Biochemist: The site on this HPt domain-containing protein from the TACK group mixes leucines and aromatic rings with histidines and charged side chains. How can a nanobody cover the greasy parts while satisfying the polar ones?

The target: MSLVSKKETEEFLETLFRNRLTEAERILQQLTEKYPEDSRYLHALRGIYLSYVGEDKDSLLHTIYTNEIHRKNIRKIAEHFKTLEGLLGLNDRFFQAWQTVLSLVDKLPEPQKIKPQQTSYT

The starting nanobody: EVQLLESGGGLVQPGGSLRLSCAASGRDFRILGMGWFRQAPGKGREFVATILVFMGEKYYGDSVKGRFTISRDNSKNTAYLQMNSLRAEDTAVYYCAASALLLGSTVVNPGELYWGQGTQVTVSS

This is the structural model for those sequences.
């Protein structure tokens, strides 16, 4: 079974975070066509795309990049997802996609659409 | 700190139904997922069901698939387990578990699950 690679995941995320939204969507489409049996992994990546484009402030991605404490502990978050995979059954590509995403956070550019939380003042 | 408040257990006849609830409370937290595990006397802990907050993904253990349904109310940080067509082998203590991120400045503990105290479910004629 052919599976989406870490390198392909990194390319998608780098493109997305540099705000090249049309190109990022095209990469997702190409991956979907290339890996028809890796649908759970691609479901996770598509969720990330949609939450990024929609600026979902409740998303894990937004939480990581706007909360300084959680960024310090990204490795611990990744370990937590590995623990969940073990408890829920091995080989669920949805969890593996998130583990891959979290492992890349230190290498990726800062996402252009996600900014630190601001306090409104009058 | 996240605390889990469980409810809904009890005694029921075979073929009956029960609904378990698990409500998360605390300060400055975000739920990533909620679910149930169960443990019968003299047996190991068995995965029952989980629901993820991200896109509402649901997972079920093979022994309960088709009979149990997990759902959640995001506005109340509450998950529900609807248990139908109950059998004697479903008798166990059911433990709610939650994966949560603490948003405070001093503590992040993403490698741990938060656990409820457990709810007895007994299926007996």
């Amino acid at each position: 079974m052919s599976l989406v690679s870490k390198k392909e995941t990194e390319e998608f995320l780098e493109t997305l975070f540099r705000n090249r939204l049309t190109e990022a969507e095209r990469i997702l489409q190409q991956l979907t066509e290339k890996y028809p049996e890796d649908s759970r992994y691609l479901h996770a990546l598509r969720g990330i795309y949609l939450s990024y484009v929609g600026e979902d402030k409740d998303s894990l991605l937004h939480t990581i990049y706007t909360n300084e404490i959680h960024r310090k502990n990204i490795r611990k978050i990744a370990e937590h997802f590995k623990t969940l995979e073990g408890l829920l059954g091995l080989n669920d590509r949805f969890f593996q996609a998130w583990q891959t995403v979290l492992s890349l956070v230190d290498k990726l550019p800062e996402p252009q659409k996600i900014k630190p939380q601001q306090t409104s003042y009058t | 700190e996240v605390q889990l408040l469980e409810s809904g257990g009890g005694l029921v006849q075979p073929g009956g139904s029960l609904r378990l609830s698990c409500a998360a409370s605390g300060r400055d937290f975000r739920i990533l997922g909620m679910g149930w595990f169960r443990q019968a006397p003299g047996k190991g802990r068995e995965f029952v069901a989980t629901i993820l907050v991200f896109m509402g993904e649901k997972y079920y253990g093979d022994s309960v698939k088709g009979r149990f349904t997990i759902s959640r109310d995001n506005s109340k940080n509450t998950a529900y387990l609807q248990m139908n067509s109950l059998r004697a082998e479903d008798t166990a203590v059911y433990y709610c578990a939650a994966s949560a991120l603490l948003l405070g400045s001093t503590v992040v503990n993403p490698g741990e699950l938060y656990w409820g105290q457990g709810t007895q479910v007994t299926v007996s004629s």

Structural biologist: All structures and binding effects here are predicted rather than measured. Numbering runs sequentially along each chain, with no antibody scheme.

Biochemist: In the binder's CDR3, G104 and S105 have no steady contacts, while L113 rests on target L87. Is G104F/S105I/L113Y worse than the start?

Structural biologist: Yes, it is predicted to be worse. No reliable binding arrangement emerges, so the cause is unclear.

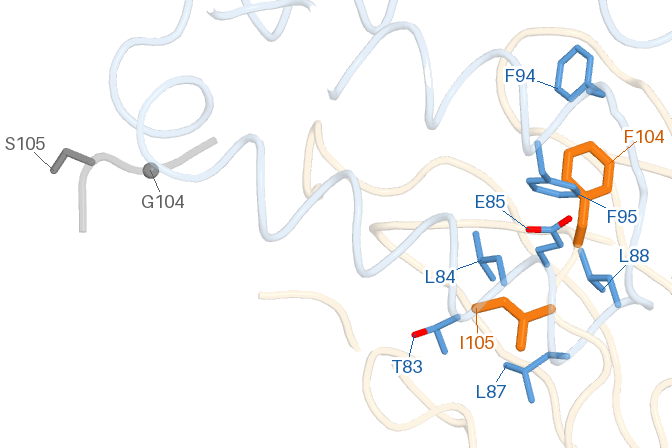
G104F and S105I are laid onto the earlier pose near target L84, L87 and F94, with old side chains gray, new ones orange and target residues blue. Dashes in these pictures mark polar contacts in a single prediction; the text counts only contacts that most of the models share.

Biochemist: M55 in CDR2 touches target G47 and F94; T106 in CDR3 has no steady partner. Is binding worse or better with M55E/T106G?

Structural biologist: Better, by prediction, and both carry forward. E55 keeps target F94 but leaves G47, and G106 grazes target I69 and H70. Binder R30 gains a hydrogen bond to target T63, and binder K76 a salt bridge to target D58, so the benefit may be indirect.

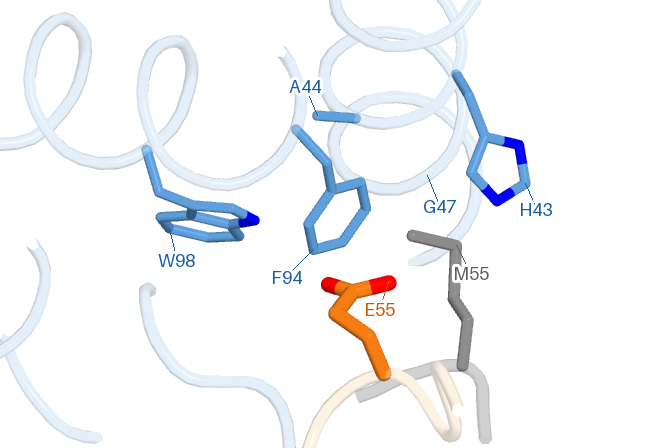
M55E is shown with target H43, G47, F94 and W98.

Biochemist: G33 in CDR1 makes no lasting contact, and S99 in CDR3 touches and hydrogen-bonds to target H80. Does G33V/S99Y do anything?

Structural biologist: Yes, it greatly strengthens predicted binding, and both stay. V33 meets target L88, while Y99 keeps the hydrogen bond and adds target F81 and L84. Together they probably fill hydrophobic space the small residues leave empty.

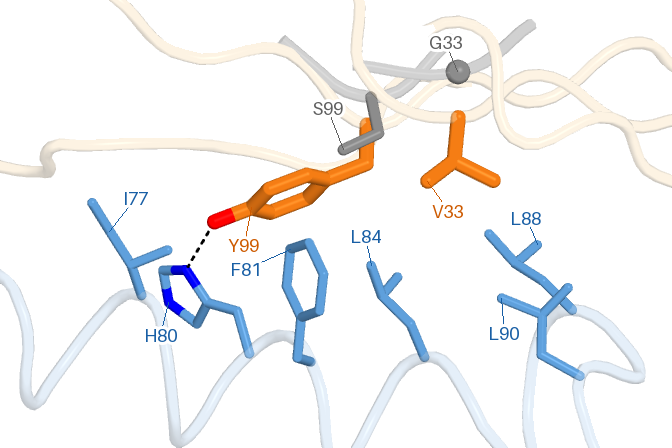
G33V and S99Y appear with target H80, F81, L84 and L88.

Biochemist: Y59 in CDR2 touches target L90 and hydrogen-bonds to D92; L101 in CDR3 contacts target H70 and I77. What would you anticipate from Y59I/L101Q?

Structural biologist: A steep predicted decline, without a dependable pose. Isoleucine cannot supply tyrosine's hydroxyl, and glutamine makes a greasy contact polar; either could matter.

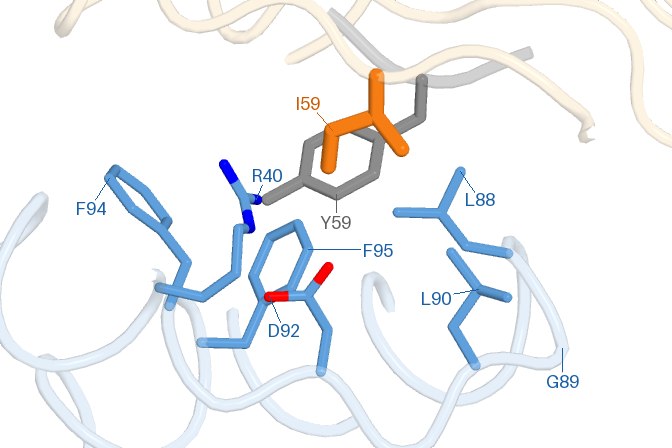
Y59I is shown with target R40, L90 and D92.

Biochemist: L52 in CDR2 lies against target L90, F94 and F95. In CDR3, Y99 holds target H80, F81 and L84, and N109 brushes target K76 and H80. Your verdict on L52I/Y99L/N109D: tighter, looser or the same?

Structural biologist: Looser, as modelled. I52 loses target L90, L99 retains only packing against target H80, and D109 skims target N73. Thinner hydrophobic coverage is a plausible cause.

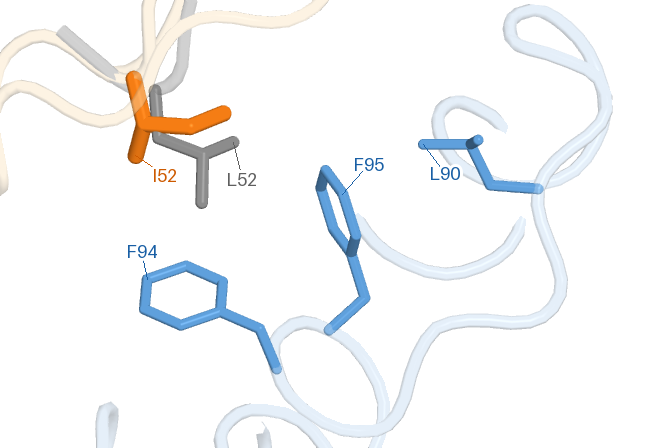
L52I appears beside target L90, F94 and F95.

Biochemist: L101R/N109H alters the binder's contact with target H70 and I77 and its light touch on K76 and H80. Is it worse than the best design so far?

Structural biologist: Yes, predicted to be far worse, with no trustworthy pose. Arginine's charge may be unwelcome beside target I77, though H109 could contribute.

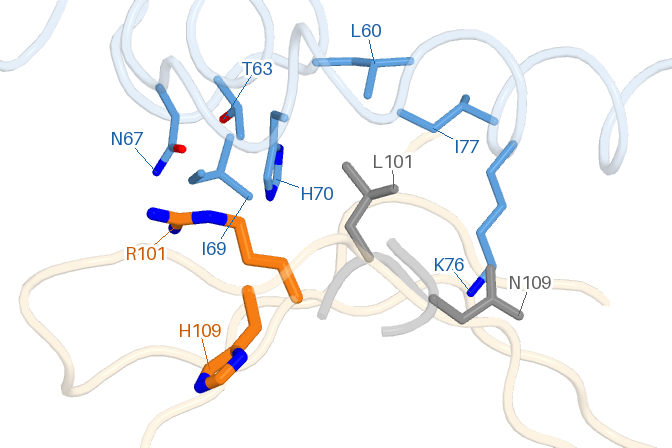
L101R and N109H are shown with target H70, K76 and I77.

Biochemist: F54 in CDR2 nestles among target L60, F81 and W98; A97 in CDR3 just reaches target L88. Worse or better with F54H/A97I?

Structural biologist: Worse in the predictions. I97 settles against target L88, but H54 turns to target D58 and S59 and hydrogen-bonds to D56. Those polar contacts apparently do not repay leaving the hydrophobic cluster.

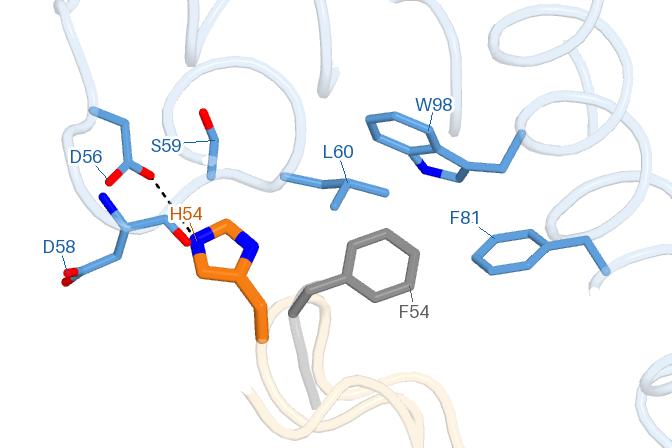
F54H appears with target D56, D58, L60, F81 and W98.

Biochemist: Y99L/L102P replaces the tyrosine on target H80, F81 and L84, and a CDR3 leucine whose backbone hydrogen-bonds to target H70. Does it affect binding?

Structural biologist: Yes, computed binding weakens sharply. P102 preserves the backbone bond, but L99 loses target F81, L84 and the hydrogen bond to H80. Binder V33 also slips from target L88 to L84, suggesting that the ring supports neighbouring packing.

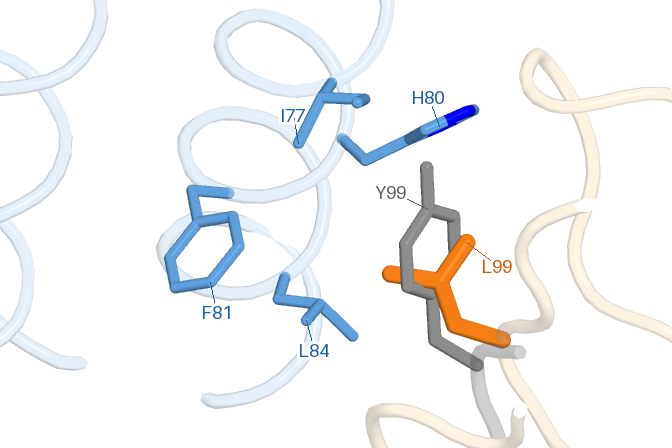
Y99L is shown with target I77, H80, F81 and L84.

Biochemist: Neither I31 in CDR1 nor E112 in CDR3 steadily touches the target. What would you expect from I31V/E112D?

Structural biologist: A predicted improvement, so both are kept. Neither new residue makes steady contact. Binder V108 gains target I64, but the contacts do not explain how.

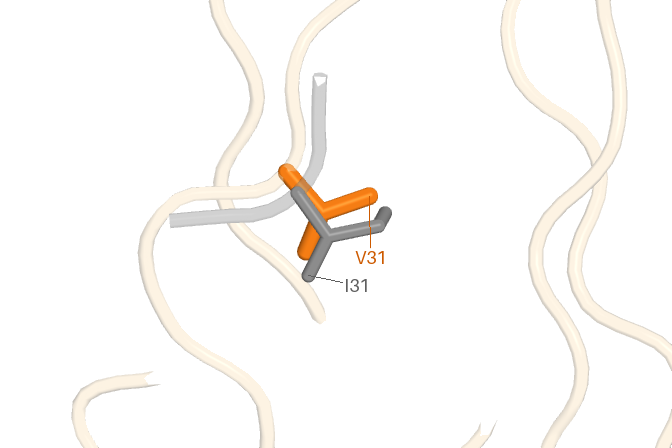
I31V is shown with no target residue near enough to draw.

Biochemist: Binder L52 covers target L90, F94 and F95. V108 in CDR3 touches target I64 and N67, with backbone hydrogen bonds to E68 and N73. Is L52N/V108I tighter, looser or the same?

Structural biologist: Much looser, by prediction. I108 keeps those contacts and adds target I69, whereas N52 retains only target F95. An amide in that greasy patch seems the likelier problem.

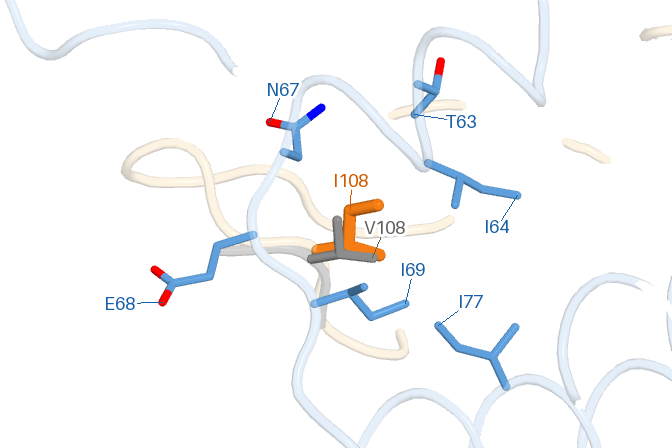
V108I appears with target I64, N67, E68 and I69.

Biochemist: Binder E55 now leans on target F94 and W98, and Y99 still holds target H80, F81 and L84. Is E55M/Y99L worse than the best design so far?

Structural biologist: Yes, far worse as computed, and the nanobody shifts. M55 trades target W98 for G47; L99 loses target F81 and the hydrogen bond to H80. Both losses could contribute.

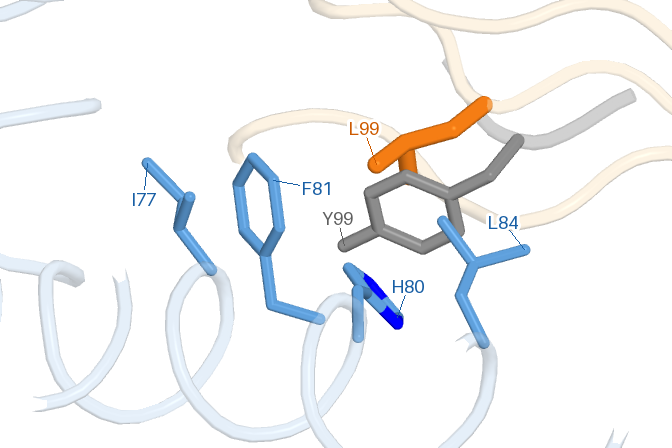
Y99L appears alongside target H80, F81 and L84.

Biochemist: Y99V/L113R changes that same tyrosine and a leucine now grazing target L84, L87 and L88. Worse or better?

Structural biologist: Much worse in the model, with a shifted pose. V99 touches target H80 and L84, without F81 or the hydrogen bond, and R113 lies on target L87. Valine probably lacks the reach, and a charge may suit those leucines poorly.

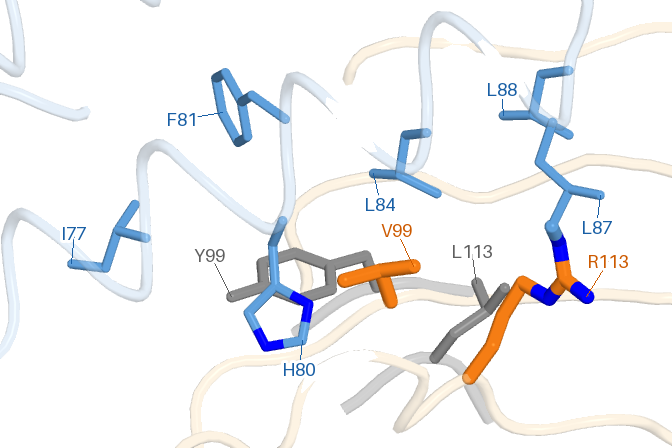
Y99V and L113R are shown with target H80, F81, L84 and L87.

Biochemist: Does E55Q/Y99S do anything? It replaces the glutamate against target F94 and W98 and the ring against H80, F81 and L84.

Structural biologist: Yes, predicted binding falls steeply and the pose moves. Q55 keeps both partners and adds a hydrogen bond to target W98. S99 still bonds to target H80 but misses F81 and L84, suggesting that the bond cannot substitute for the ring.

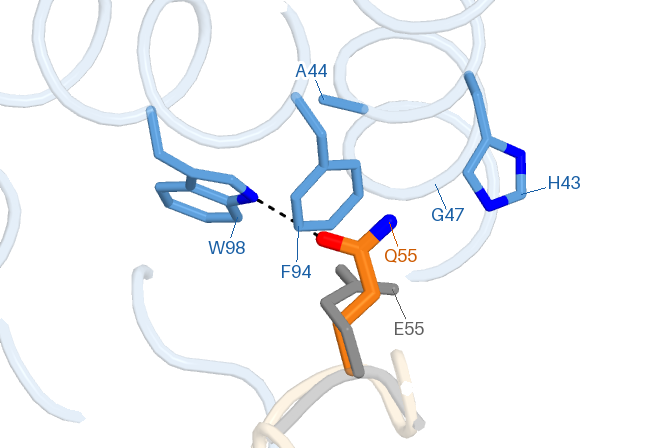
E55Q appears with target H43, F94 and W98.

Biochemist: In CDR3, L101 touches target I77, V108 lies along target I64 and N67, and P110 meets target N73, K76 and I77. What do you anticipate from L101Q/V108H/P110W?

Structural biologist: A large predicted decline. With no credible pose I can only infer that added polarity and bulk, or losing proline's rigidity, spoil the loop's fit.

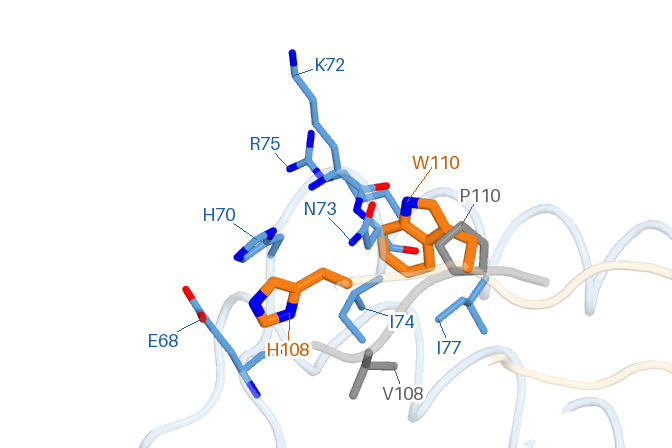
V108H and P110W are laid onto the earlier pose near target E68, N73 and I77.

Biochemist: V53 in CDR2 and S105 in CDR3 lack steady partners, and binder L101 touches target I77. Your verdict on V53L/L101I/S105L?

Structural biologist: Tighter, as predicted, and all are kept. I101 stays on target I77, while L53 and L105 make no lasting contact. Binder R30 gains a hydrogen bond to the backbone of target S59, but the contacts single out no replacement.

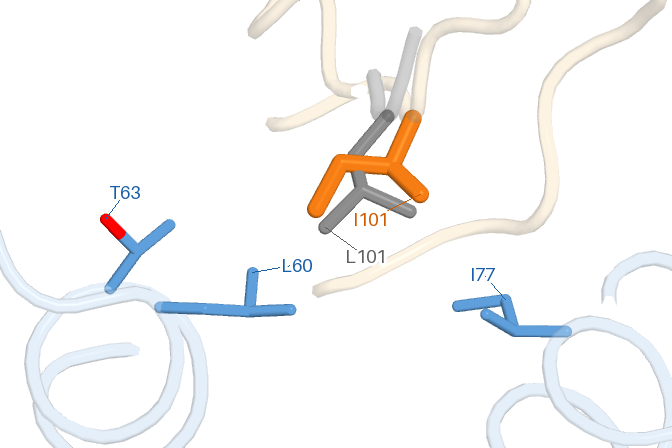
L101I is shown with target L60, T63 and I77.

Biochemist: Which design is best overall?

Structural biologist: That one, carrying I31V/G33V/V53L/M55E/S99Y/L101I/S105L/T106G/E112D and predicted to bind far better than the start: EVQLLESGGGLVQPGGSLRLSCAASGRDFRVLVMGWFRQAPGKGREFVATILLFEGEKYYGDSVKGRFTISRDNSKNTAYLQMNSLRAEDTAVYYCAAYAILLGLGVVNPGDLYWGQGTQVTVSS

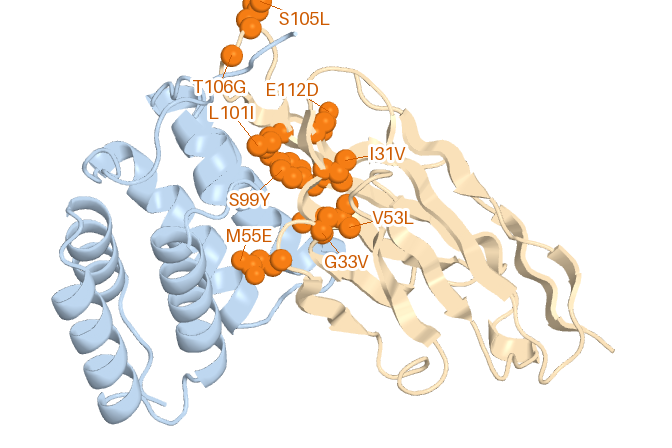
The final complex shows the target in pale blue and the binder in pale orange, with side chains differing from the start as orange spheres.

Biochemist: What does this target want from a binder?

Structural biologist: The predictions favor a hydrophobic centre. Binder Y99 combines a hydrogen bond to target H80 with a ring reaching F81 and L84. Alongside it, they favor valine at binder 33 for target L88, leucine at 52 for target L90, F94 and F95, and phenylalanine at 54 for target L60, F81 and W98. Binder 101 suits leucine or isoleucine against target I77.

Around that centre, the favored design pairs binder R30, E57 and Y59 with target T63, R40 and D92 respectively, rests E55 on target F94 and W98, and keeps compact V108 and P110 in CDR3.

The predictions argue against shrinking binder 99 or putting polar side chains at 52, 54 or 101. Every variant combines replacements, so each preference remains an inference.